Researcher: The site on coenzyme PQQ synthesis protein D (PqqD) from Clostridium collagenovorans mixes oily side chains with charged and polar ones, across strands and loops. A binder has to cover that surface while compensating any polar groups it takes out of water.

The target sequence is: MIQDVIWETKGLIKKIEVINMEIKLNKNIVYRYESKLFGGKTFIFNINDQKILLSDILAFDILRLIENEARSVEEIICTMNEKYKRDISDKIRVFISKMCSNQILIQN

The starting nanobody is: QVQLQESGGGLVQAGGSLRLSCVASGRISDNNVMVWFRQAPGKERKFVAAIYLGVTFFAESVKGRFTISRDNAKNTVHLQMNSLKPEDTAVYYCHSYNQSTGESYWGKGTQVTVSS

In silico complex, binder last:
Amino acid sequence: MIQDVIWETKGLIKKIEVINMEIKLNKNIVYRYESKLFGGKTFIFNINDQKILLSDILAFDILRLIENEARSVEEIICTMNEKYKRDISDKIRVFISKMCSNQILIQN
Amino acid sequence: QVQLQESGGGLVQAGGSLRLSCVASGRISDNNVMVWFRQAPGKERKFVAAIYLGVTFFAESVKGRFTISRDNAKNTVHLQMNSLKPEDTAVYYCHSYNQSTGESYWGKGTQVTVSS
Repeated sequence: MIQDVIWETKGLIKKIEVINMEIKLNKNIVYRYESKLFGGKTFIFNINDQKILLSDILAFDILRLIENEARSVEEIICTMNEKYKRDISDKIRVFISKMCSNQILIQN
Repeated sequence: QVQLQESGGGLVQAGGSLRLSCVASGRISDNNVMVWFRQAPGKERKFVAAIYLGVTFFAESVKGRFTISRDNAKNTVHLQMNSLKPEDTAVYYCHSYNQSTGESYWGKGTQVTVSS
């Protein structure tokens, strides 16, 4: 009975787990926002593999939010939506996914 | 094929300054991330500073004391080290990473010794 309900809502449960997942900045990541290049970009240097990723001002704001303390995906979304005064939840989820793929962000 | 040669190391008293240079032989481009690492005896190699497209990055332990610059015309990267401390004593390595190809090269290192 309960397992059948869990099976039928597996997609929803996976989304709930992602939202509650705590994210932190990986060790040996250094980042900097440079307003004078390419119309403003966040440069994210991964010391572990010497790769640099370029992103936007939202990346800088998210990285600053979590650099000293892990935070849930839900908290990051709520904080950034309030800061930007609009719903950018999907953009934030895409960003977090990309940063996790690149080992910039990791699960706490 | 790229070869990196560091220079400018030596013995200096605490509070002093040194300027390291890394000259690349062969082709490097704007896609290269140029990095300084250092390794003290018995310790792991640690990040010091990097430069990419004029944007600079520093380890927290050297921020405000070290600066990094790149001269593309001379294929050279410089590390200016000010207010040196005994804990800065290490072999300093230049490293080049090409973001397009994944190729990387290491220099042979230059010794920096800071006496108290």

How do the two meet?

Modeller: Every structure and every change in binding here comes from a computed prediction, with nothing measured at the bench. Numbering runs sequentially along each chain, without an antibody scheme. The binder's CDR2 lies against the target's V30, R32, E34, F38, F43, F45 and I52. CDR1 also touches target F45 and I52, framework residues reach F45, I47 and Q50, and CDR3 meets the stretch from Q50 to I52. Each design is compared with the incumbent, the best one so far, which at first is the starting nanobody.

Researcher: What does F57->Y, in the binder's CDR2, do?

Modeller: Predicted affinity falls sharply. Binder F57 rests among the target's V30, F43, F45 and I52, all nonpolar. With tyrosine, the complex cannot be placed reliably, so there are no new contacts to interpret. Plausibly the added hydroxyl finds neither room nor a hydrogen-bond partner there.

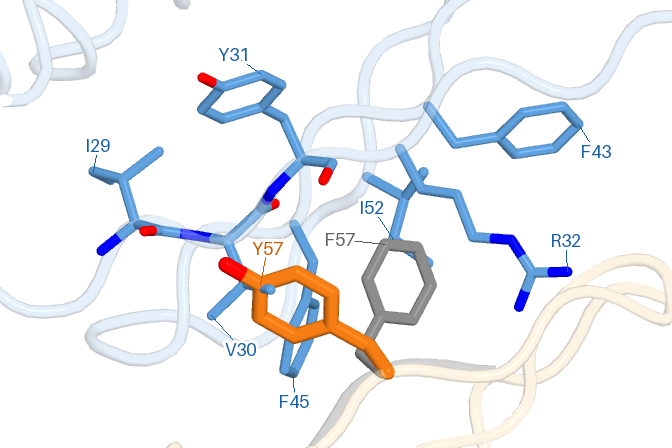
Binder F57->Y laid onto the incumbent's pose, with the old side chain gray, the new one orange, and target residues including V30, F43, F45 and I52 blue. Here and below, any dashes link polar atoms that lie close in one sampled model; a bond that most other predictions lack is treated as absent in the text.

Researcher: And Y52->W, in the same loop?

Modeller: The modelled interface deteriorates. Tryptophan keeps the tyrosine's contacts with target F43 and I52 and also reaches L54, while binder Q99 picks up target K51. Those gains do not explain the result, but they show that touching more of the target need not help.

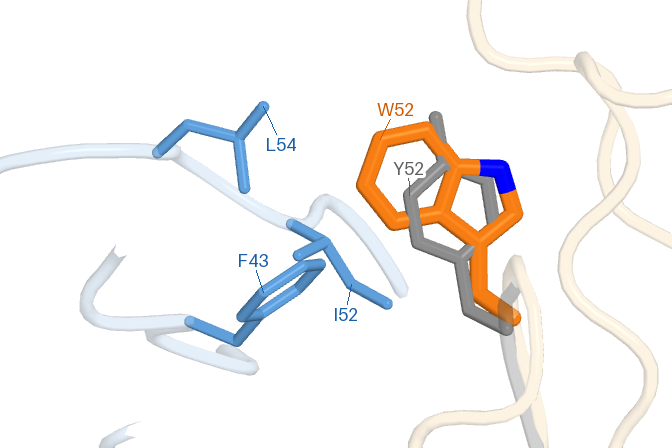
Binder Y52->W beside target F43, I52 and L54.

Researcher: How does the design with F57->I fare?

Modeller: Its predicted affinity decreases. Isoleucine still meets target V30 and F45 but loses F43 and I52. It is hydrophobic too, so the likely shortfall is shape: a short, branched chain cannot span the patch as a flat ring does.

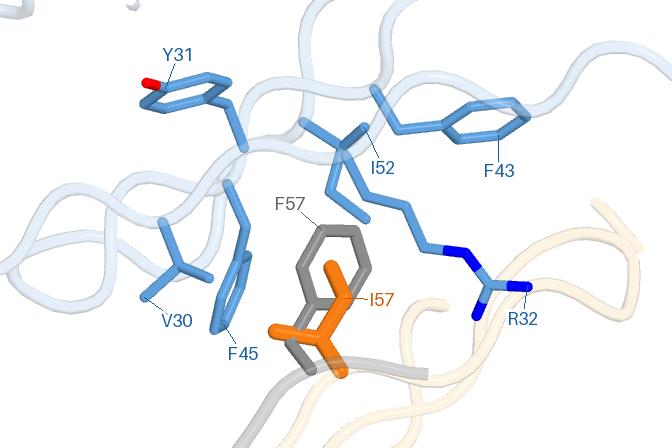
Binder F57->I with target residues including V30, F43, F45 and I52.

Researcher: What about V35->E, in CDR1?

Modeller: There is a large fall in predicted affinity. The valine only grazes target F45 and Q50. Glutamate presses against Q50, and binder H95 and Y97 both lose their contact with that residue. It may be displacing CDR3 while bringing a charge into a sheltered spot.

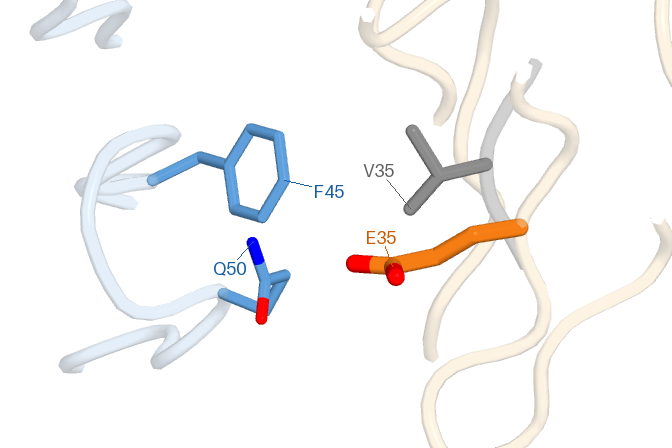
Binder V35->E near target F45 and Q50.

Researcher: Back in CDR2, what comes of Y52->S?

Modeller: The modelled interface deteriorates badly. Where tyrosine lies against target F43 and I52, serine merely brushes I52, and binder V55 also loses touch with target E34. The ring probably both covers nonpolar surface and helps position the rest of the loop.

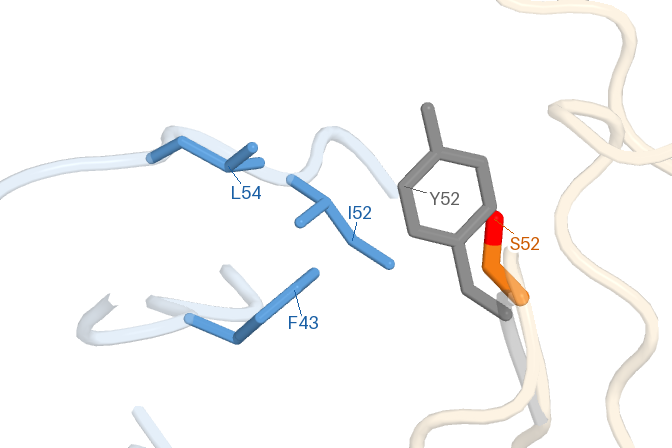
Binder Y52->S with target F43, I52 and L54.

Researcher: What about V33->A, in CDR1?

Modeller: Predicted affinity rises, and this design becomes the incumbent. Valine sits against target F45 and I52, whereas alanine hardly reaches I52, and binder F57 loses its contact with I52 as well. In exchange, binder Q99 in CDR3 gains a hydrogen bond to the backbone of target Q50 and a contact with K51. My inference is that trimming the side chain lets CDR3 settle more closely against that strand.

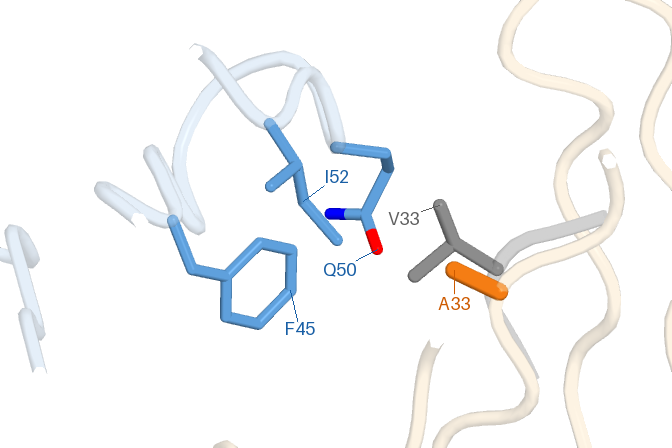
Binder V33->A beside target F45, Q50 and I52.

Researcher: With A33 carried forward, what does F57->I do?

Modeller: Predicted affinity falls in this setting too. The incumbent's phenylalanine touches target V30, F43 and F45, and isoleucine retains only V30. Seeing the same direction with either residue at binder position 33 strengthens the case that the ring's reach matters.

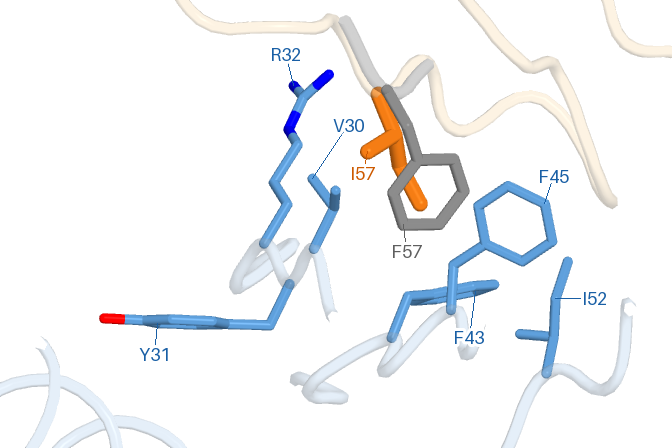
Binder F57->I with target V30, Y31, R32, F43, F45 and I52.

Researcher: And its CDR2 neighbour, with F58->Y?

Modeller: Predicted affinity is about the same, so the incumbent keeps F58. Either ring only skims target V30. The hydroxyl that is so costly at position 57 presumably has space here, at the margin of the interface.

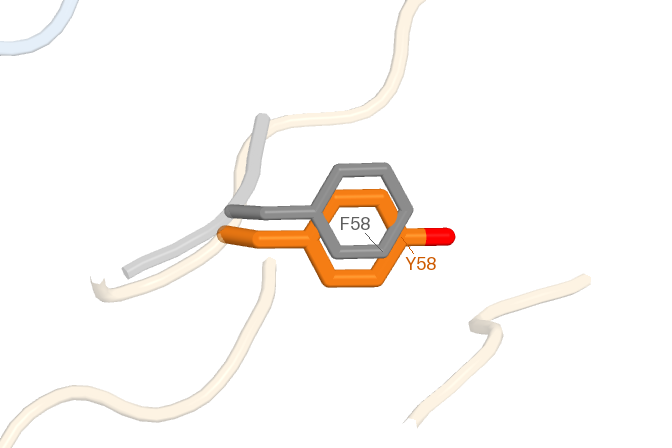
Binder F58->Y, with no target residue close enough to be drawn.

Researcher: How does L53->M, also in CDR2, turn out?

Modeller: The modelled interface holds roughly steady, and the swap is not kept. Leucine leans on target F38 and F43, methionine on F38 alone. A flexible nonpolar chain of similar size seems an adequate substitute, even without the F43 contact.

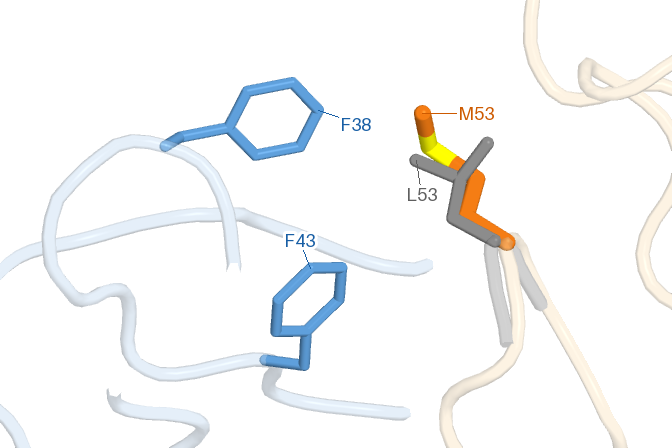
Binder L53->M next to target F38 and F43.

Researcher: And L53->D at that position?

Modeller: Predicted affinity decreases. Aspartate loses target F43 and makes only glancing contact with F38. A short, charged side chain is costly to take out of water and offers little to phenyl rings, which may account for the difference from methionine.

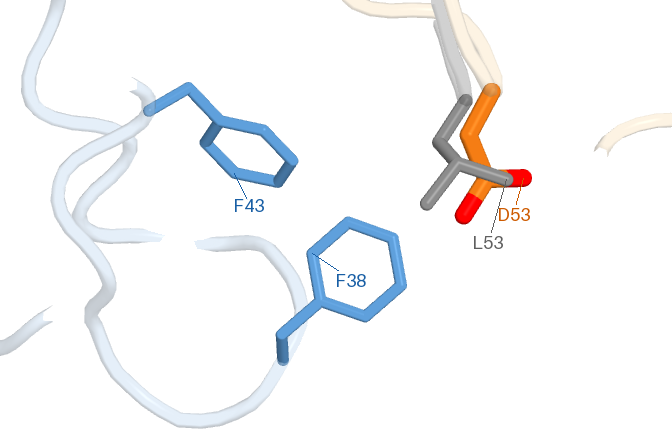
Binder L53->D next to target F38 and F43.

Researcher: What happens with V55->Y, further along CDR2?

Modeller: Predicted affinity falls steeply. The valine nestles against target R32, E34 and F43, where it can plausibly use the carbon stems of the charged residues as well as the ring. The tyrosine design has no dependable placement on the target, so crowding is only a guess at the cause.

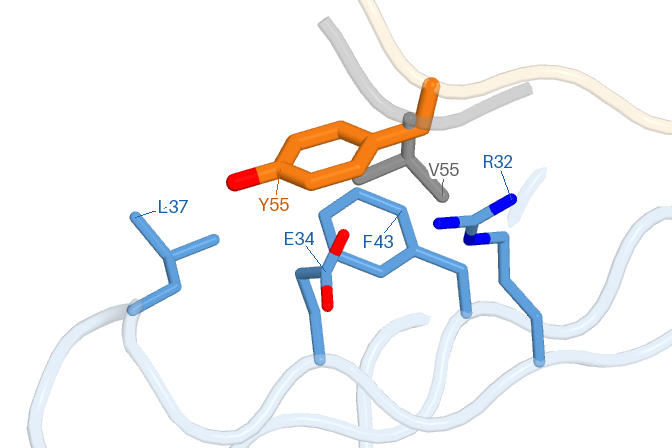
Binder V55->Y among target R32, E34, L37 and F43.

Researcher: What does V55->W give?

Modeller: The modelled interface deteriorates severely. Again the binding arrangement is too uncertain to say what replaces valine's contacts with target R32, E34 and F43. Aromatic rings often stack well on arginine, but they need room, which this position may lack.

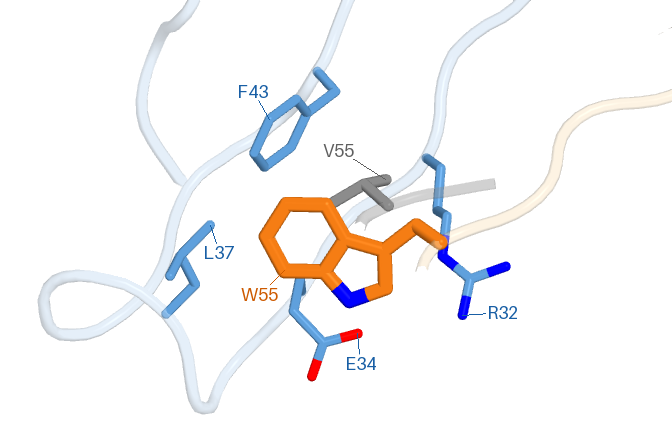
Binder V55->W among target R32, E34, L37 and F43.

Researcher: And V55->E?

Modeller: Predicted affinity decreases greatly, with no trustworthy geometry for the complex. In principle glutamate could pair with target R32, but it would also lie near the like-charged E34 and the nonpolar F43. Tyrosine, tryptophan and glutamate are all longer than valine and lack its branch next to the backbone, so a need for a compact shape would fit all these results.

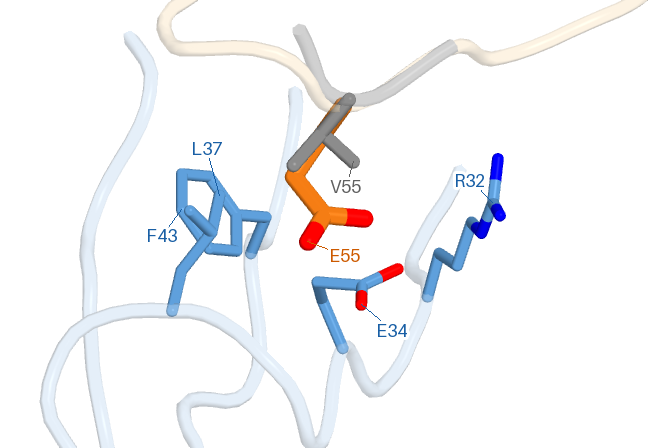
Binder V55->E laid onto the incumbent's pose, with target R32, E34, L37 and F43.

Researcher: How does the design with L53->S compare?

Modeller: Its predicted affinity falls. Serine gives up leucine's contacts with target F38 and F43 and just brushes L37. Since serine is neutral, charge need not be the whole explanation for aspartate. Taken with methionine, these swaps suggest that position 53 needs enough nonpolar length to rest on F38.

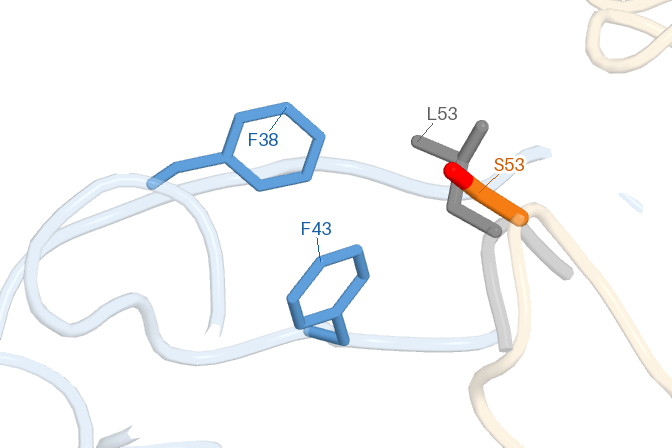
Binder L53->S with target F38 and F43.

Researcher: In CDR3, what does Y97->K do?

Modeller: The modelled interface improves, making this design, with both A33 and K97, the incumbent. Tyrosine lies against target Q50 and K51. Lysine keeps Q50, lets go of K51 and forms a hydrogen bond to the backbone of target D49. Its long, flexible chain ends in a good donor for a carbonyl oxygen, which probably underlies the gain. The acidic D49 side chain might also favor a positive charge nearby, but the modelled bond is to the backbone.

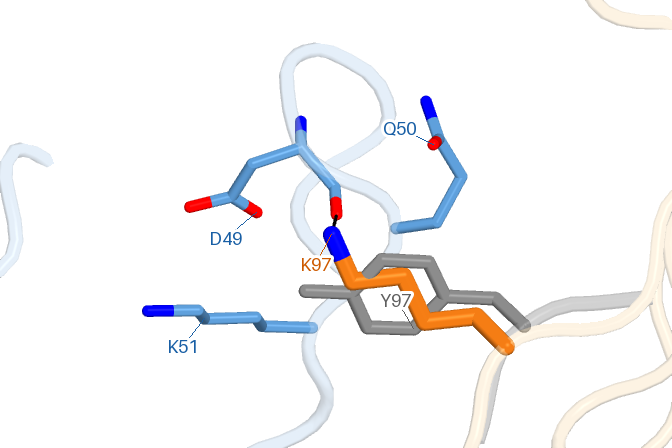
Binder Y97->K beside target D49, Q50 and K51.

Researcher: On that incumbent, what is the effect of F57->Q in CDR2?

Modeller: Predicted affinity decreases. Glutamine stays against target V30 and adds a hydrogen bond to the backbone of F43, but the ring's packing against F43 and F45 is gone. Here a new hydrogen bond apparently cannot repay the loss of aromatic contact.

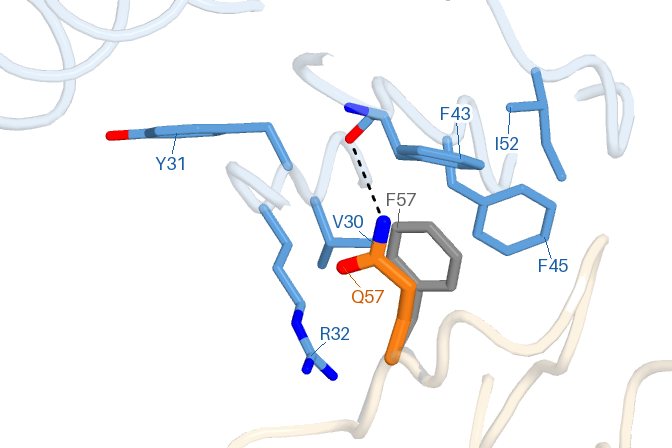
Binder F57->Q with target residues including V30, F43 and F45.

Researcher: And Y52->F, in the same loop?

Modeller: Predicted affinity is essentially unchanged, and the incumbent keeps Y52. Phenylalanine covers target F43 and I52 just as tyrosine does, so the hydroxyl looks dispensable. Alongside serine and tryptophan, this points to a single six-membered ring as the best fit among those tried.

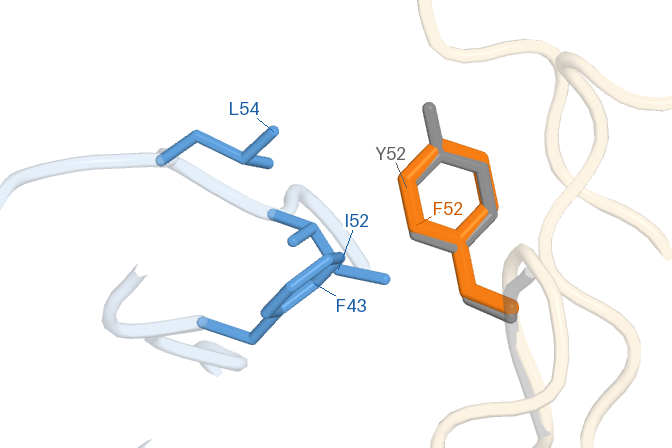
Binder Y52->F beside target F43, I52 and L54.

Researcher: Which design is best overall?

Modeller: The one carrying V33->A and Y97->K. Its predicted affinity is higher than the starting nanobody's, and its interface is modelled with confidence.

Its sequence is: QVQLQESGGGLVQAGGSLRLSCVASGRISDNNAMVWFRQAPGKERKFVAAIYLGVTFFAESVKGRFTISRDNAKNTVHLQMNSLKPEDTAVYYCHSKNQSTGESYWGKGTQVTVSS

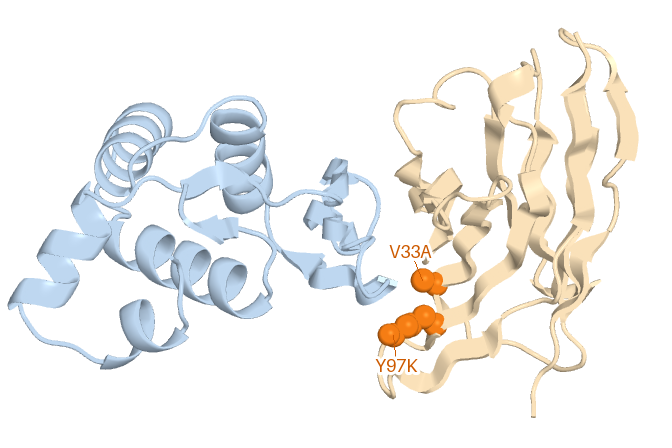
The whole final complex, with the target pale blue, the binder pale orange, and the side chains from V33->A and Y97->K as orange spheres.

Researcher: So what does this target want from a binder?

Modeller: The predictions favor closely fitted nonpolar side chains over the target's hydrophobic patch, largely from CDR2. That means phenylalanine at binder position 57 against target V30, F43 and F45, and tyrosine or phenylalanine at 52 against target F43 and I52. Position 53 suits leucine or methionine on target F38, and 55 suits a compact valine beside target R32, E34 and F43. Binder V35, F47 and A50 also cover target F45, and binder T56 hydrogen-bonds to target R32, though of these only V35 is tested by a swap.

Along the target's D49 to I52 stretch, the predictions favor hydrogen bonds from CDR3. Binder K97 bonds to the backbone of D49, binder Q99 to the backbone of Q50 and I52, and binder H95 to Q50. A small alanine at binder position 33 seems to help that fit.

They disfavor tyrosine, isoleucine or glutamine at binder position 57, large rings or glutamate at 55, serine or tryptophan at 52, short polar residues at 53, and glutamate at 35.